# Shaping a minibinder against an ArsR family regulator

The target was an ArsR family transcriptional regulator from Chloroflexota, possibly one domain of the full protein.

Target sequence: MKDKQLYQIHAEICQTLTNPIRLQIIDQLRDGEKSVTQMVEAMDAPQGTVSRHLSVMRAKGVVVPRREGSSVYYSLGSPRILAAYDQMHEFALEYLMAQSELLAPA

Starting minibinder, 65 residues: SKEILEKMKEDFIETLKNVEPEDRKFFFDSFVYDFTLTAIETGALEPWADEMDEVFDFMNEQINQ

Modelled complex:
């Protein structure tokens, strides 16, 4: 059963995917959880930026934290998140290839 | 906003004194989450993103001391 509330929730979840840093975080987590430090090092990005984006994603359940000792780990909230990312990524590649053909010299 | 940023830094440093070293990363993560949620609820996230990131970087440096 679909209603206006479900479309709104769906849109809000999609908004978490509309930022390059957050897309990179999804890609970092594809094979399992990572600590915030591991993601910062892998992405070569500022700690504060990564931490803020993780918080935005956590607010919608796209990522979930887990504490282990003195470290905090994050994982994707559902395998469906990765599946959606992969499909959109494939479309983005098709778009890029089509764009390059339109701009290529005759 | 400089005054707000300095207040945040001072408050974080003071609170950190009461946090055991092994708890500091979890405390930092929780602090960033709570503050980000507030920024979302008040519409402040997008206008203040860069400043928030700078403050969060400062805070992260403090937890490693």

The site ran along a target helix from Gln47 to Ala59 and onto neighbouring strands bearing Val72 and Tyr74. Target Arg52, Arg58 and Arg67 gave it positive charge, and the binder met it mainly with its second and third helices. All structures and binding effects here were computed from modelled interfaces, not measured.

Each design was made from the best so far, called the working design. All swaps were in the binder.

## Design 1

Aspartate 29 went to asparagine, valine 32 to isoleucine and aspartate 57 to asparagine. On the target, Asp29 had formed a salt bridge with Arg58 and a hydrogen bond with Tyr74, Val32 had touched Ser51, and Asp57 had hydrogen-bonded to the Gln47 and Gly48 backbone.

The design scored far below the start and could not be placed reliably. Removing two negative charges beside a positive site may have been responsible.

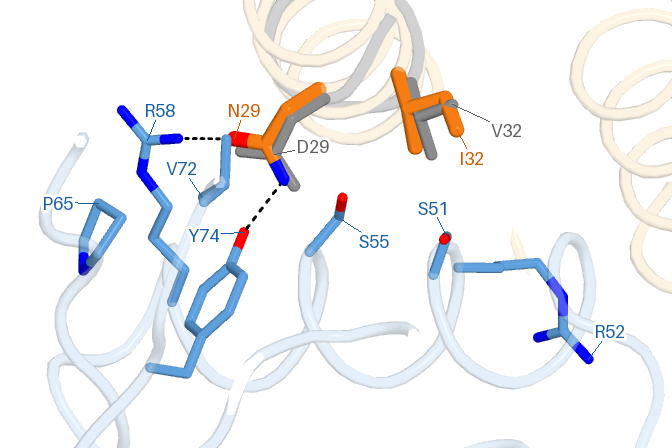
Aspartate 29 to asparagine and valine 32 to isoleucine, with old side chains gray, new ones orange, and target residues including Ser51 and Arg58 blue. Here and below, any dashes link polar atoms that lie close in one sampled model; some don't hold up in repeat predictions, and the text doesn't count them.

## Design 2

The swaps were lysine 25 to alanine, serine 30 to glutamate and asparagine 60 to tyrosine. Lys25 had grazed target Thr37, Ser70 and Val72, Ser30 had lacked a steady partner, and Asn60 had rested on target Gln47.

Predicted affinity was higher, and this became the working design. Glu30 formed a salt bridge with target Arg58, Tyr60 stayed against Gln47, and Ala25 remained peripheral. The new charge pair was a plausible cause, though it was not tested alone.

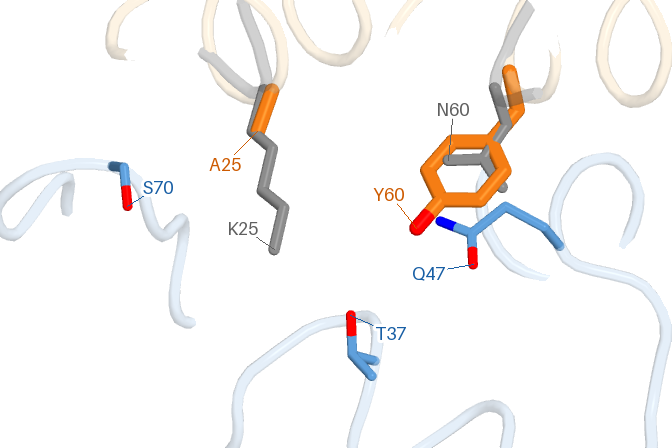
Asparagine 60 to tyrosine and lysine 25 to alanine, with target Thr37, Gln47 and Ser70.

## Design 3

This design changed glutamate 30 to glutamine, valine 32 to leucine, tyrosine 33 to aspartate and alanine 49 to glutamate. On the target, Glu30 had paired with Arg58, Val32 had met Ser51, Tyr33 had covered Ser55, Arg58 and Ala59, and Ala49 had brushed Arg52.

The swaps were predicted to destabilize the complex greatly, and no dependable arrangement emerged. Losing the central aromatic ring was one likely contributor.

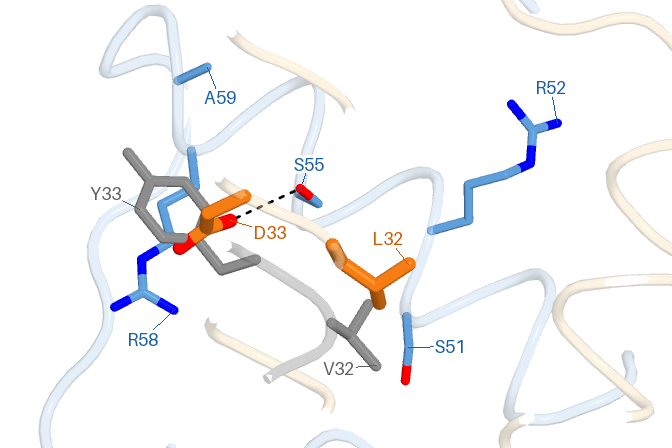
Tyrosine 33 to aspartate and valine 32 to leucine, with target Ser51, Ser55 and Arg58.

## Design 4

Aspartate 29 went to tryptophan and valine 32 to histidine. Asp29 had contacted target Arg58, Val72 and Tyr74, and Val32 target Ser51.

The pair scored far below the working design. Trp29 lay against target Val36, Ser51 and Val72, and His32 hydrogen-bonded to Ser55, but binder Glu22 and Phe56 lost contacts. Extra bulk in the middle may have pried both ends loose.

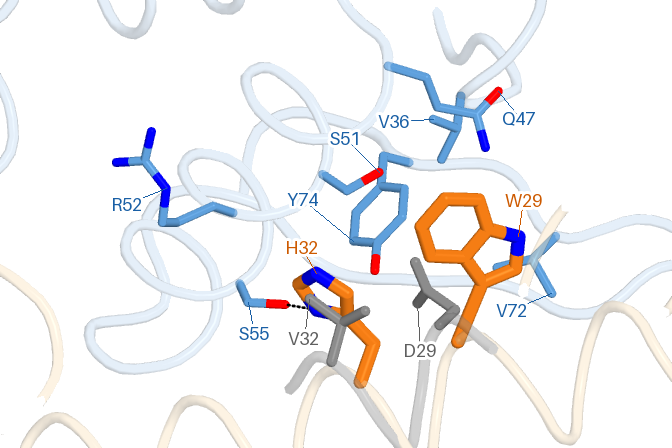
Aspartate 29 to tryptophan and valine 32 to histidine, with target Val36, Ser51 and Ser55.

## Design 5

The swaps were aspartate 23 to tyrosine, phenylalanine 26 to tryptophan, threonine 36 to phenylalanine and tyrosine 60 to serine. On the target, Asp23 had paired with Arg67, Phe26 had covered Arg67 and Val72, Thr36 had met Ser55, and Tyr60 Gln47.

Predicted affinity was much lower, with the binder's position uncertain. Crowding and a lost salt bridge were both possible reasons.

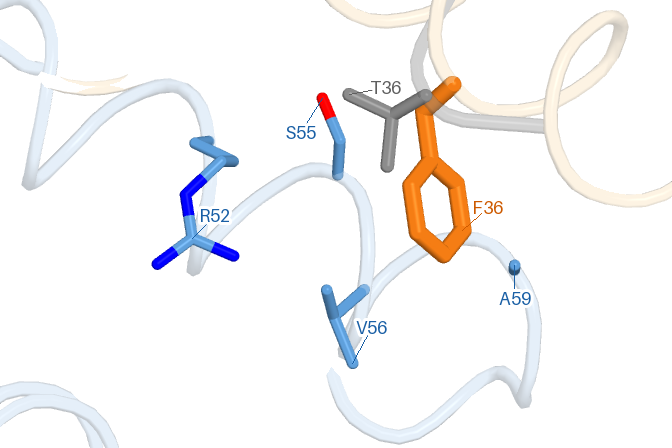
Threonine 36 to phenylalanine, with target Arg52, Ser55, Val56 and Ala59.

## Design 6

Aspartate 29 went to glutamine, as did aspartate 57. The first had contacted target Arg58, Val72 and Tyr74, and the second the backbone of target Gly48.

This scored above the working design and replaced it. Gln29 gave up the salt bridge, but reached target Val36 and hydrogen-bonded to Ser51 and Tyr74. Gln57 bonded to the target backbone at Gln47 and Gly48. With binder Glu30 already pairing with Arg58, reach may have mattered more than charge at position 29.

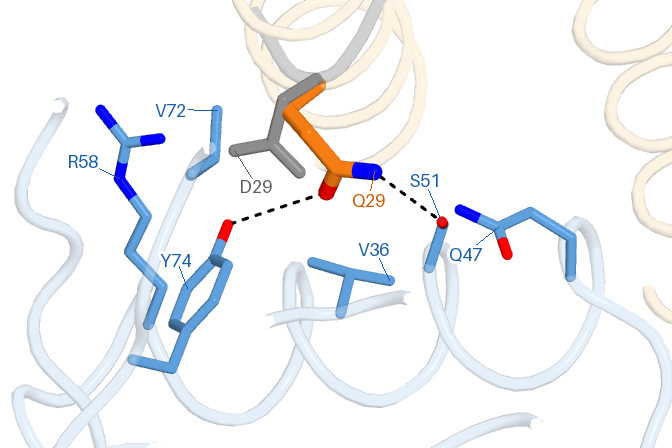
Aspartate 29 to glutamine, with target Val36, Ser51, Arg58 and Tyr74.

## Design 7

This design changed valine 32 to serine, alanine 49 to tyrosine and tyrosine 60 to asparagine. The old residues had touched target Ser51, Arg52 (lightly) and Gln47, respectively.

A large destabilization of the complex was predicted. Ser32 left target Ser51 and only skimmed Ser55, while binder Glu22, Gln29 and Tyr33 lost contacts. Valine may have helped seat the whole helix.

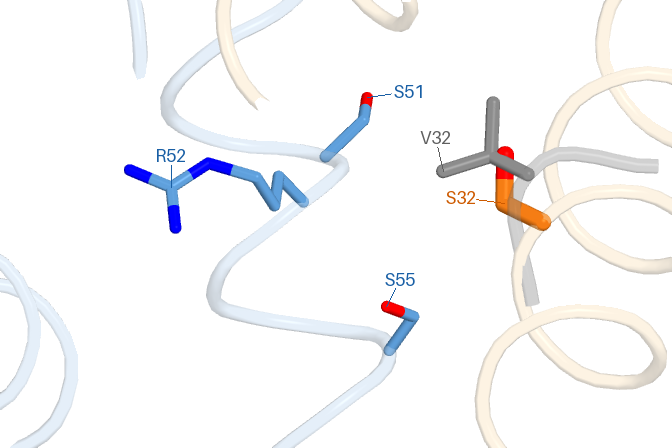
Valine 32 to serine, with target Ser51, Arg52 and Ser55.

## Design 8

The swaps were phenylalanine 28 to proline, glutamine 29 to glutamate, leucine 45 to glutamate and tyrosine 60 to phenylalanine. On the target, Phe28 had met Ser51, Gln29 had bonded to Ser51 and Tyr74, Leu45 had leaned on Arg52, and Tyr60 on Gln47.

The result scored far below the working design and yielded no trustworthy structure. Proline, which lacks the backbone hydrogen a helix needs, was the leading suspect.

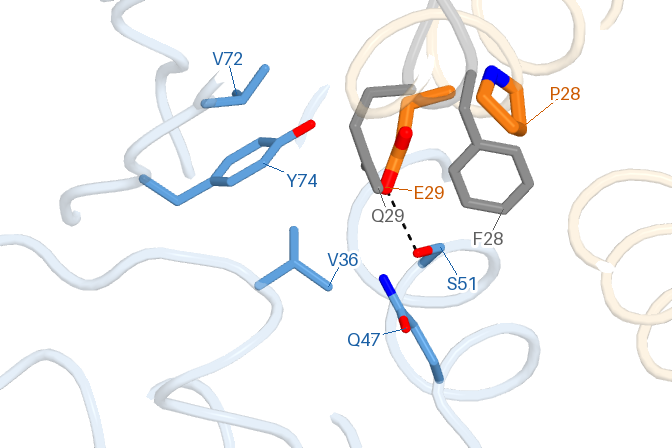
Glutamine 29 to glutamate and phenylalanine 28 to proline, with target Val36, Ser51 and Tyr74.

## Design 9

Glutamate 22 went to asparagine, alanine 49 to tryptophan, phenylalanine 56 to aspartate and glutamine 57 to valine. On the target, Glu22 had made a backbone hydrogen bond with Arg67, Ala49 had brushed Arg52, Phe56 had covered Gly48 and Arg52, and Gln57 had bonded to Gln47 and Gly48.

Predicted affinity was far lower, and the interface was unresolved. The third helix had probably lost useful packing and hydrogen bonding.

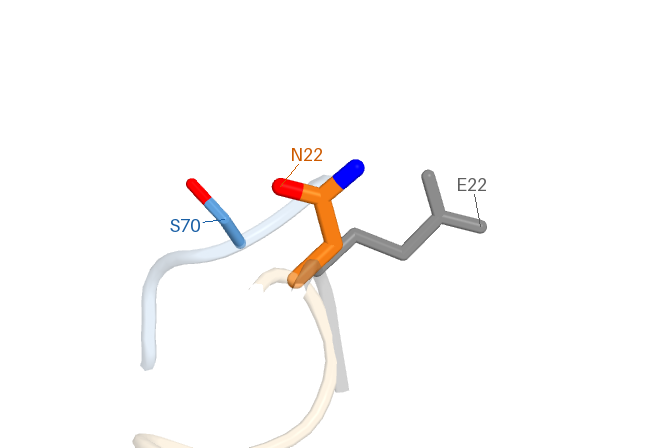
Glutamate 22 to asparagine, with target Ser70.

## Design 10

This design changed phenylalanine 26 to alanine, glutamine 29 to glutamate, threonine 42 to alanine and glutamine 57 to aspartate. On the target, Phe26 had covered Arg67 and Val72, Gln29 had bonded to Ser51 and Tyr74, and Gln57 to Gln47 and Gly48. Thr42 had no regular partner.

It scored below the working design. Glu29 kept glutamine's contacts and Asp57 bonded to target Gly48 and Thr49, but Ala26 no longer reached Val72. That lost packing may have outweighed the gains.

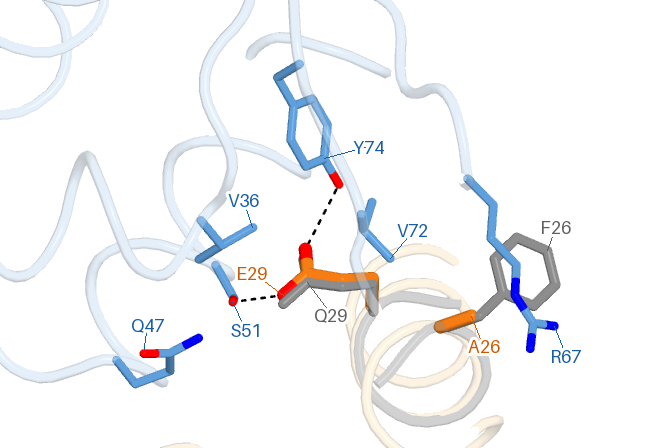
Glutamine 29 to glutamate and phenylalanine 26 to alanine, with target Arg67, Val72 and Tyr74.

## Design 11

The swaps were glutamate 30 to serine, leucine 45 to phenylalanine and asparagine 64 to serine. Glu30 had paired with target Arg58, Leu45 had touched target Arg52, and Asn64 had made no lasting contact.

Together they were predicted to destabilize the complex severely. No reliable contacts could be read, though removing Arg58's acidic partner was a plausible cause.

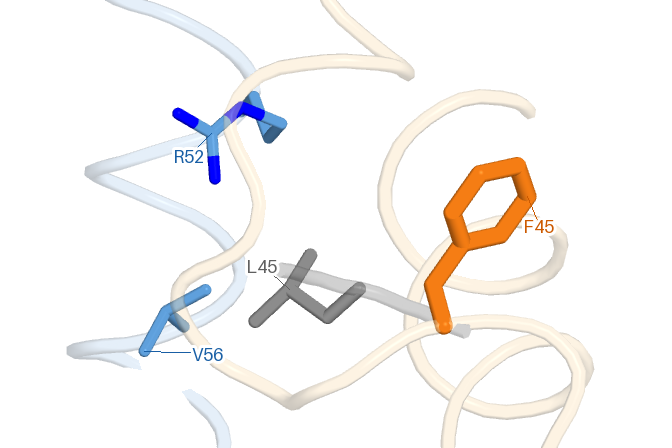
Leucine 45 to phenylalanine, with target Arg52 and Val56.

## Design 12

Alanine 25 went to leucine, tyrosine 33 to lysine and aspartate 53 to threonine. On the target, Ala25 had grazed Ser70 and Val72, Tyr33 had covered Ser55, Arg58 and Ala59, and Asp53 had engaged Thr49 and Arg52.

Predicted affinity was much lower, with no convincing placement. Adding a positive charge and removing a negative one probably suited the target's arginines poorly.

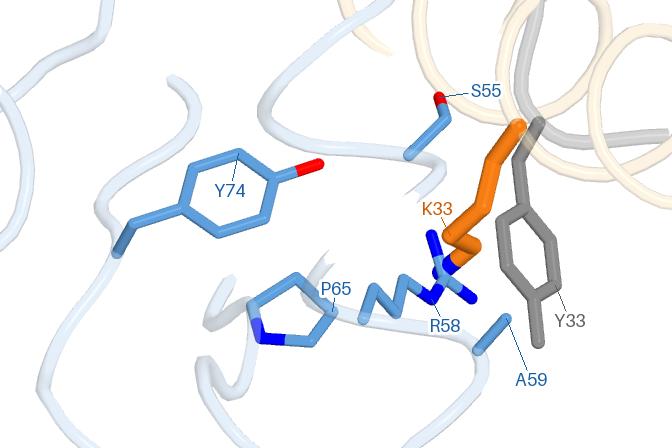
Tyrosine 33 to lysine, overlaid on the earlier design's pose, with target Ser55, Arg58 and Ala59.

## Design 13

This design changed phenylalanine 26 to tyrosine, glutamine 29 to aspartate, glutamine 57 to aspartate and tyrosine 60 to asparagine. On the target, Phe26 had met Arg67 and Val72, Gln29 had spanned Val36, Ser51, Val72 and Tyr74, and both Gln57 and Tyr60 had contacted Gln47.

It scored far below the working design. Tyr26 packed as before, Asp29 traded target Val36 and Ser51 for Arg58, and binder Glu22 lost its bond to Arg67. These modest shifts did not explain so large a drop.

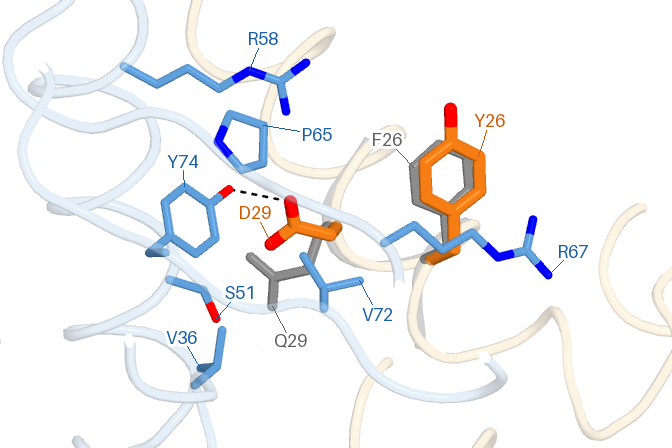
Glutamine 29 to aspartate and phenylalanine 26 to tyrosine, with target Ser51, Arg58 and Arg67.

## Design 14

The swaps were glutamate 22 to asparagine, phenylalanine 26 to isoleucine, tyrosine 33 to tryptophan and threonine 36 to tryptophan. The first two had shared target Arg67, and the others target Ser55.

The complex was predicted to be far less stable, and its geometry was uncertain. Two tryptophans a turn apart may have crowded the target helix.

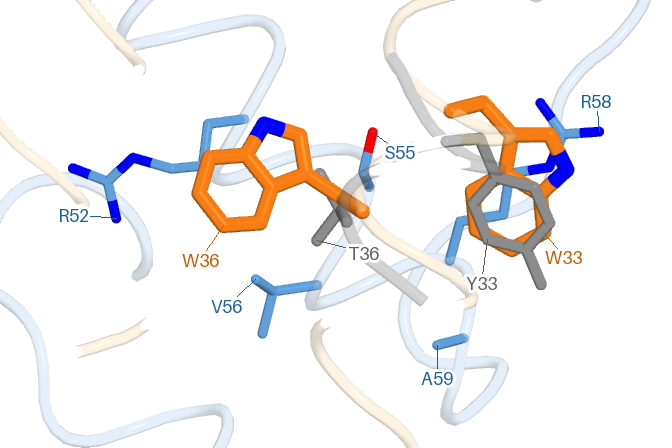
Tyrosine 33 to tryptophan and threonine 36 to tryptophan, with target Ser55, Val56 and Ala59.

## Design 15

Threonine 38 went to lysine and glutamine 57 to aspartate. Thr38 had no steady partner, while Gln57 had bonded to the backbone of target Gln47 and Gly48.

Predicted affinity was essentially unchanged, so the working design stayed. Lys38 found no partner either, and Asp57 kept the Gly48 bond. Position 57 apparently accepted both residues, suggesting that Gln29 had supplied the gain in design 6.

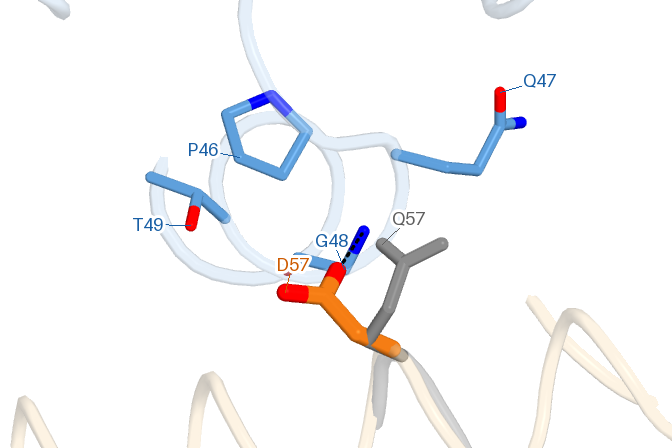
Glutamine 57 to aspartate, with target Pro46, Gln47, Gly48 and Thr49.

## Design 16

This design changed phenylalanine 26 to alanine and phenylalanine 28 to tryptophan. Phe26 had covered target Arg67 and Val72, and Phe28 had touched target Ser51.

Predicted affinity was lower. Trp28 hydrogen-bonded to Ser51, but Ala26 fell short of Val72. As in design 10, this pointed to a role for the ring at position 26, without isolating it.

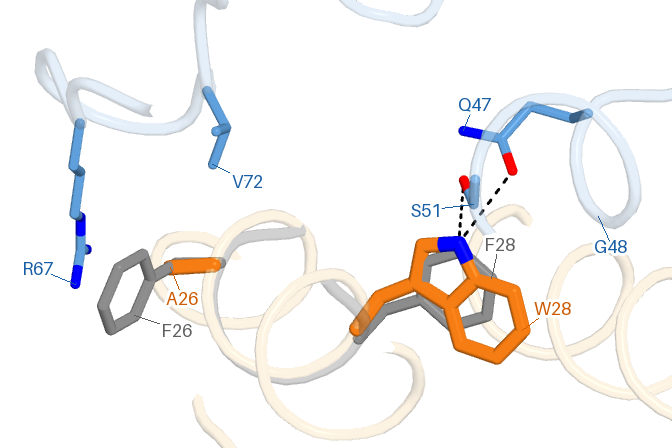
Phenylalanine 28 to tryptophan and phenylalanine 26 to alanine, with target Ser51, Arg67 and Val72.

## Design 17

The swaps were leucine 37 to valine, leucine 45 to glutamate, valine 55 to alanine and glutamine 57 to aspartate. On the target, Leu37 had met Ala59, Leu45 Arg52, and Gln57 the Gln47 and Gly48 backbone. Binder Val55 had no consistent contact.

They were predicted to stabilize the complex, and all were carried forward. Glu45 formed a salt bridge from the binder's loop to target Arg52, and Asp57 hydrogen-bonded to target Gly48 and Thr49. Val37 only brushed Ala59, while binder Ile40 reached target Val56. Better charge matching probably helped, implying that other swaps had masked Glu45 in design 8.

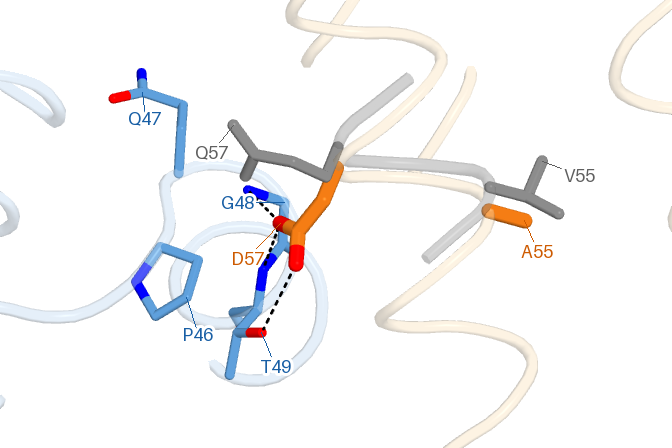
Glutamine 57 to aspartate and valine 55 to alanine, with target Gly48 and Thr49.

## Design 18

Glutamate 30 went to tryptophan, tyrosine 33 to glutamine, aspartate 53 to asparagine and aspartate 57 to glycine. On the target, Glu30 and Asp53 had paired with Arg58 and Arg52, Tyr33 had covered Ser55, Arg58 and Ala59, and Asp57 had bonded to Gly48 and Thr49.

This scored far below the working design and had no well-defined interface. Stripping three acids and the tyrosine together probably removed too much.

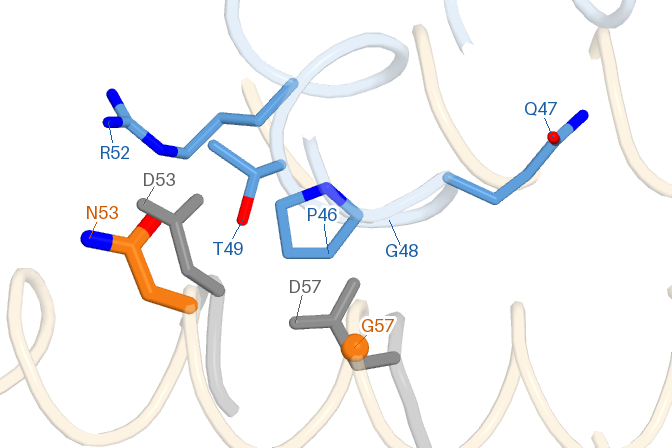
Aspartate 57 to glycine and aspartate 53 to asparagine, overlaid on the earlier design's pose, with target Gly48, Thr49 and Arg52.

## Design 19

This design changed phenylalanine 26 to serine, phenylalanine 28 to isoleucine and glutamate 30 to aspartate. On the target, Phe26 had covered Arg67 and Val72, Phe28 had skimmed Gln47, Gly48 and Ser51, and Glu30 had paired with Arg58.

Predicted affinity was far lower. Ser26 made only glancing contacts and Ile28 no steady ones. Asp30 paired with target Arg67 instead, which lost its bonds to binder Glu22 and Asp23. A missing ring and a shorter acid may have unsettled this end.

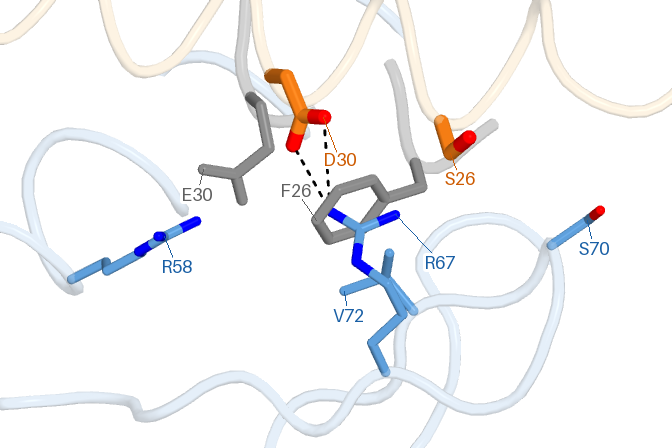
Phenylalanine 26 to serine and glutamate 30 to aspartate, with target Arg58, Arg67 and Val72.

## What the predictions favored

Design 17 was the best overall, scoring far above the start with a confidently modelled interface.

Final sequence: SKEILEKMKEDFIETLKNVEPEDRAFFFQEFVYDFTVTAIETGAEEPWADEMDEAFDFMYEQINQ

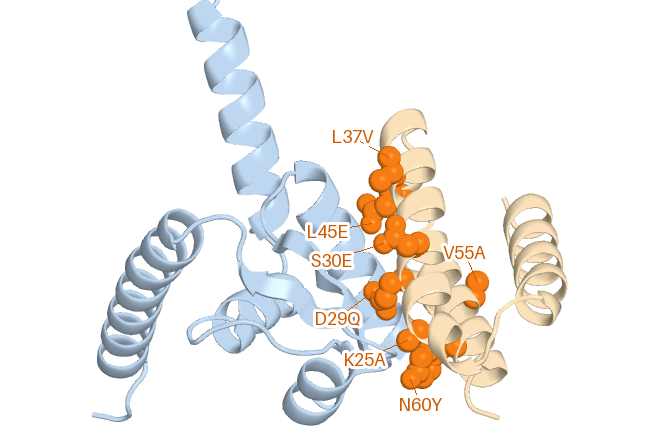
The final complex, with the target pale blue, the binder pale orange and side chains that differ from the start as orange spheres.

The retained changes were Ala25, Gln29, Glu30, Val37, Glu45, Ala55 and Tyr60, while position 57 returned to aspartate. Because swaps came in groups, individual roles remained inferences.

The predictions favored acidic partners for the target's arginines: Asp23 for Arg67, Glu30 for Arg58, and Glu45 and Asp53 for Arg52. They also favored a binder ring against each, namely Phe26, Tyr33 and Phe56, with Tyr60 resting on target Gln47. At the centre, they favored glutamine at binder position 29, reaching target Val36 and Ser51, and compact Val32 and Thr36 against the target helix. Position 57 suited a hydrogen-bond acceptor, aspartate or glutamine, facing the backbone around target Gly48.

The predictions argued against combinations that removed those rings, stripped the arginines of acidic partners, put bulky side chains at positions 29, 32 or 36, or placed proline in the second helix.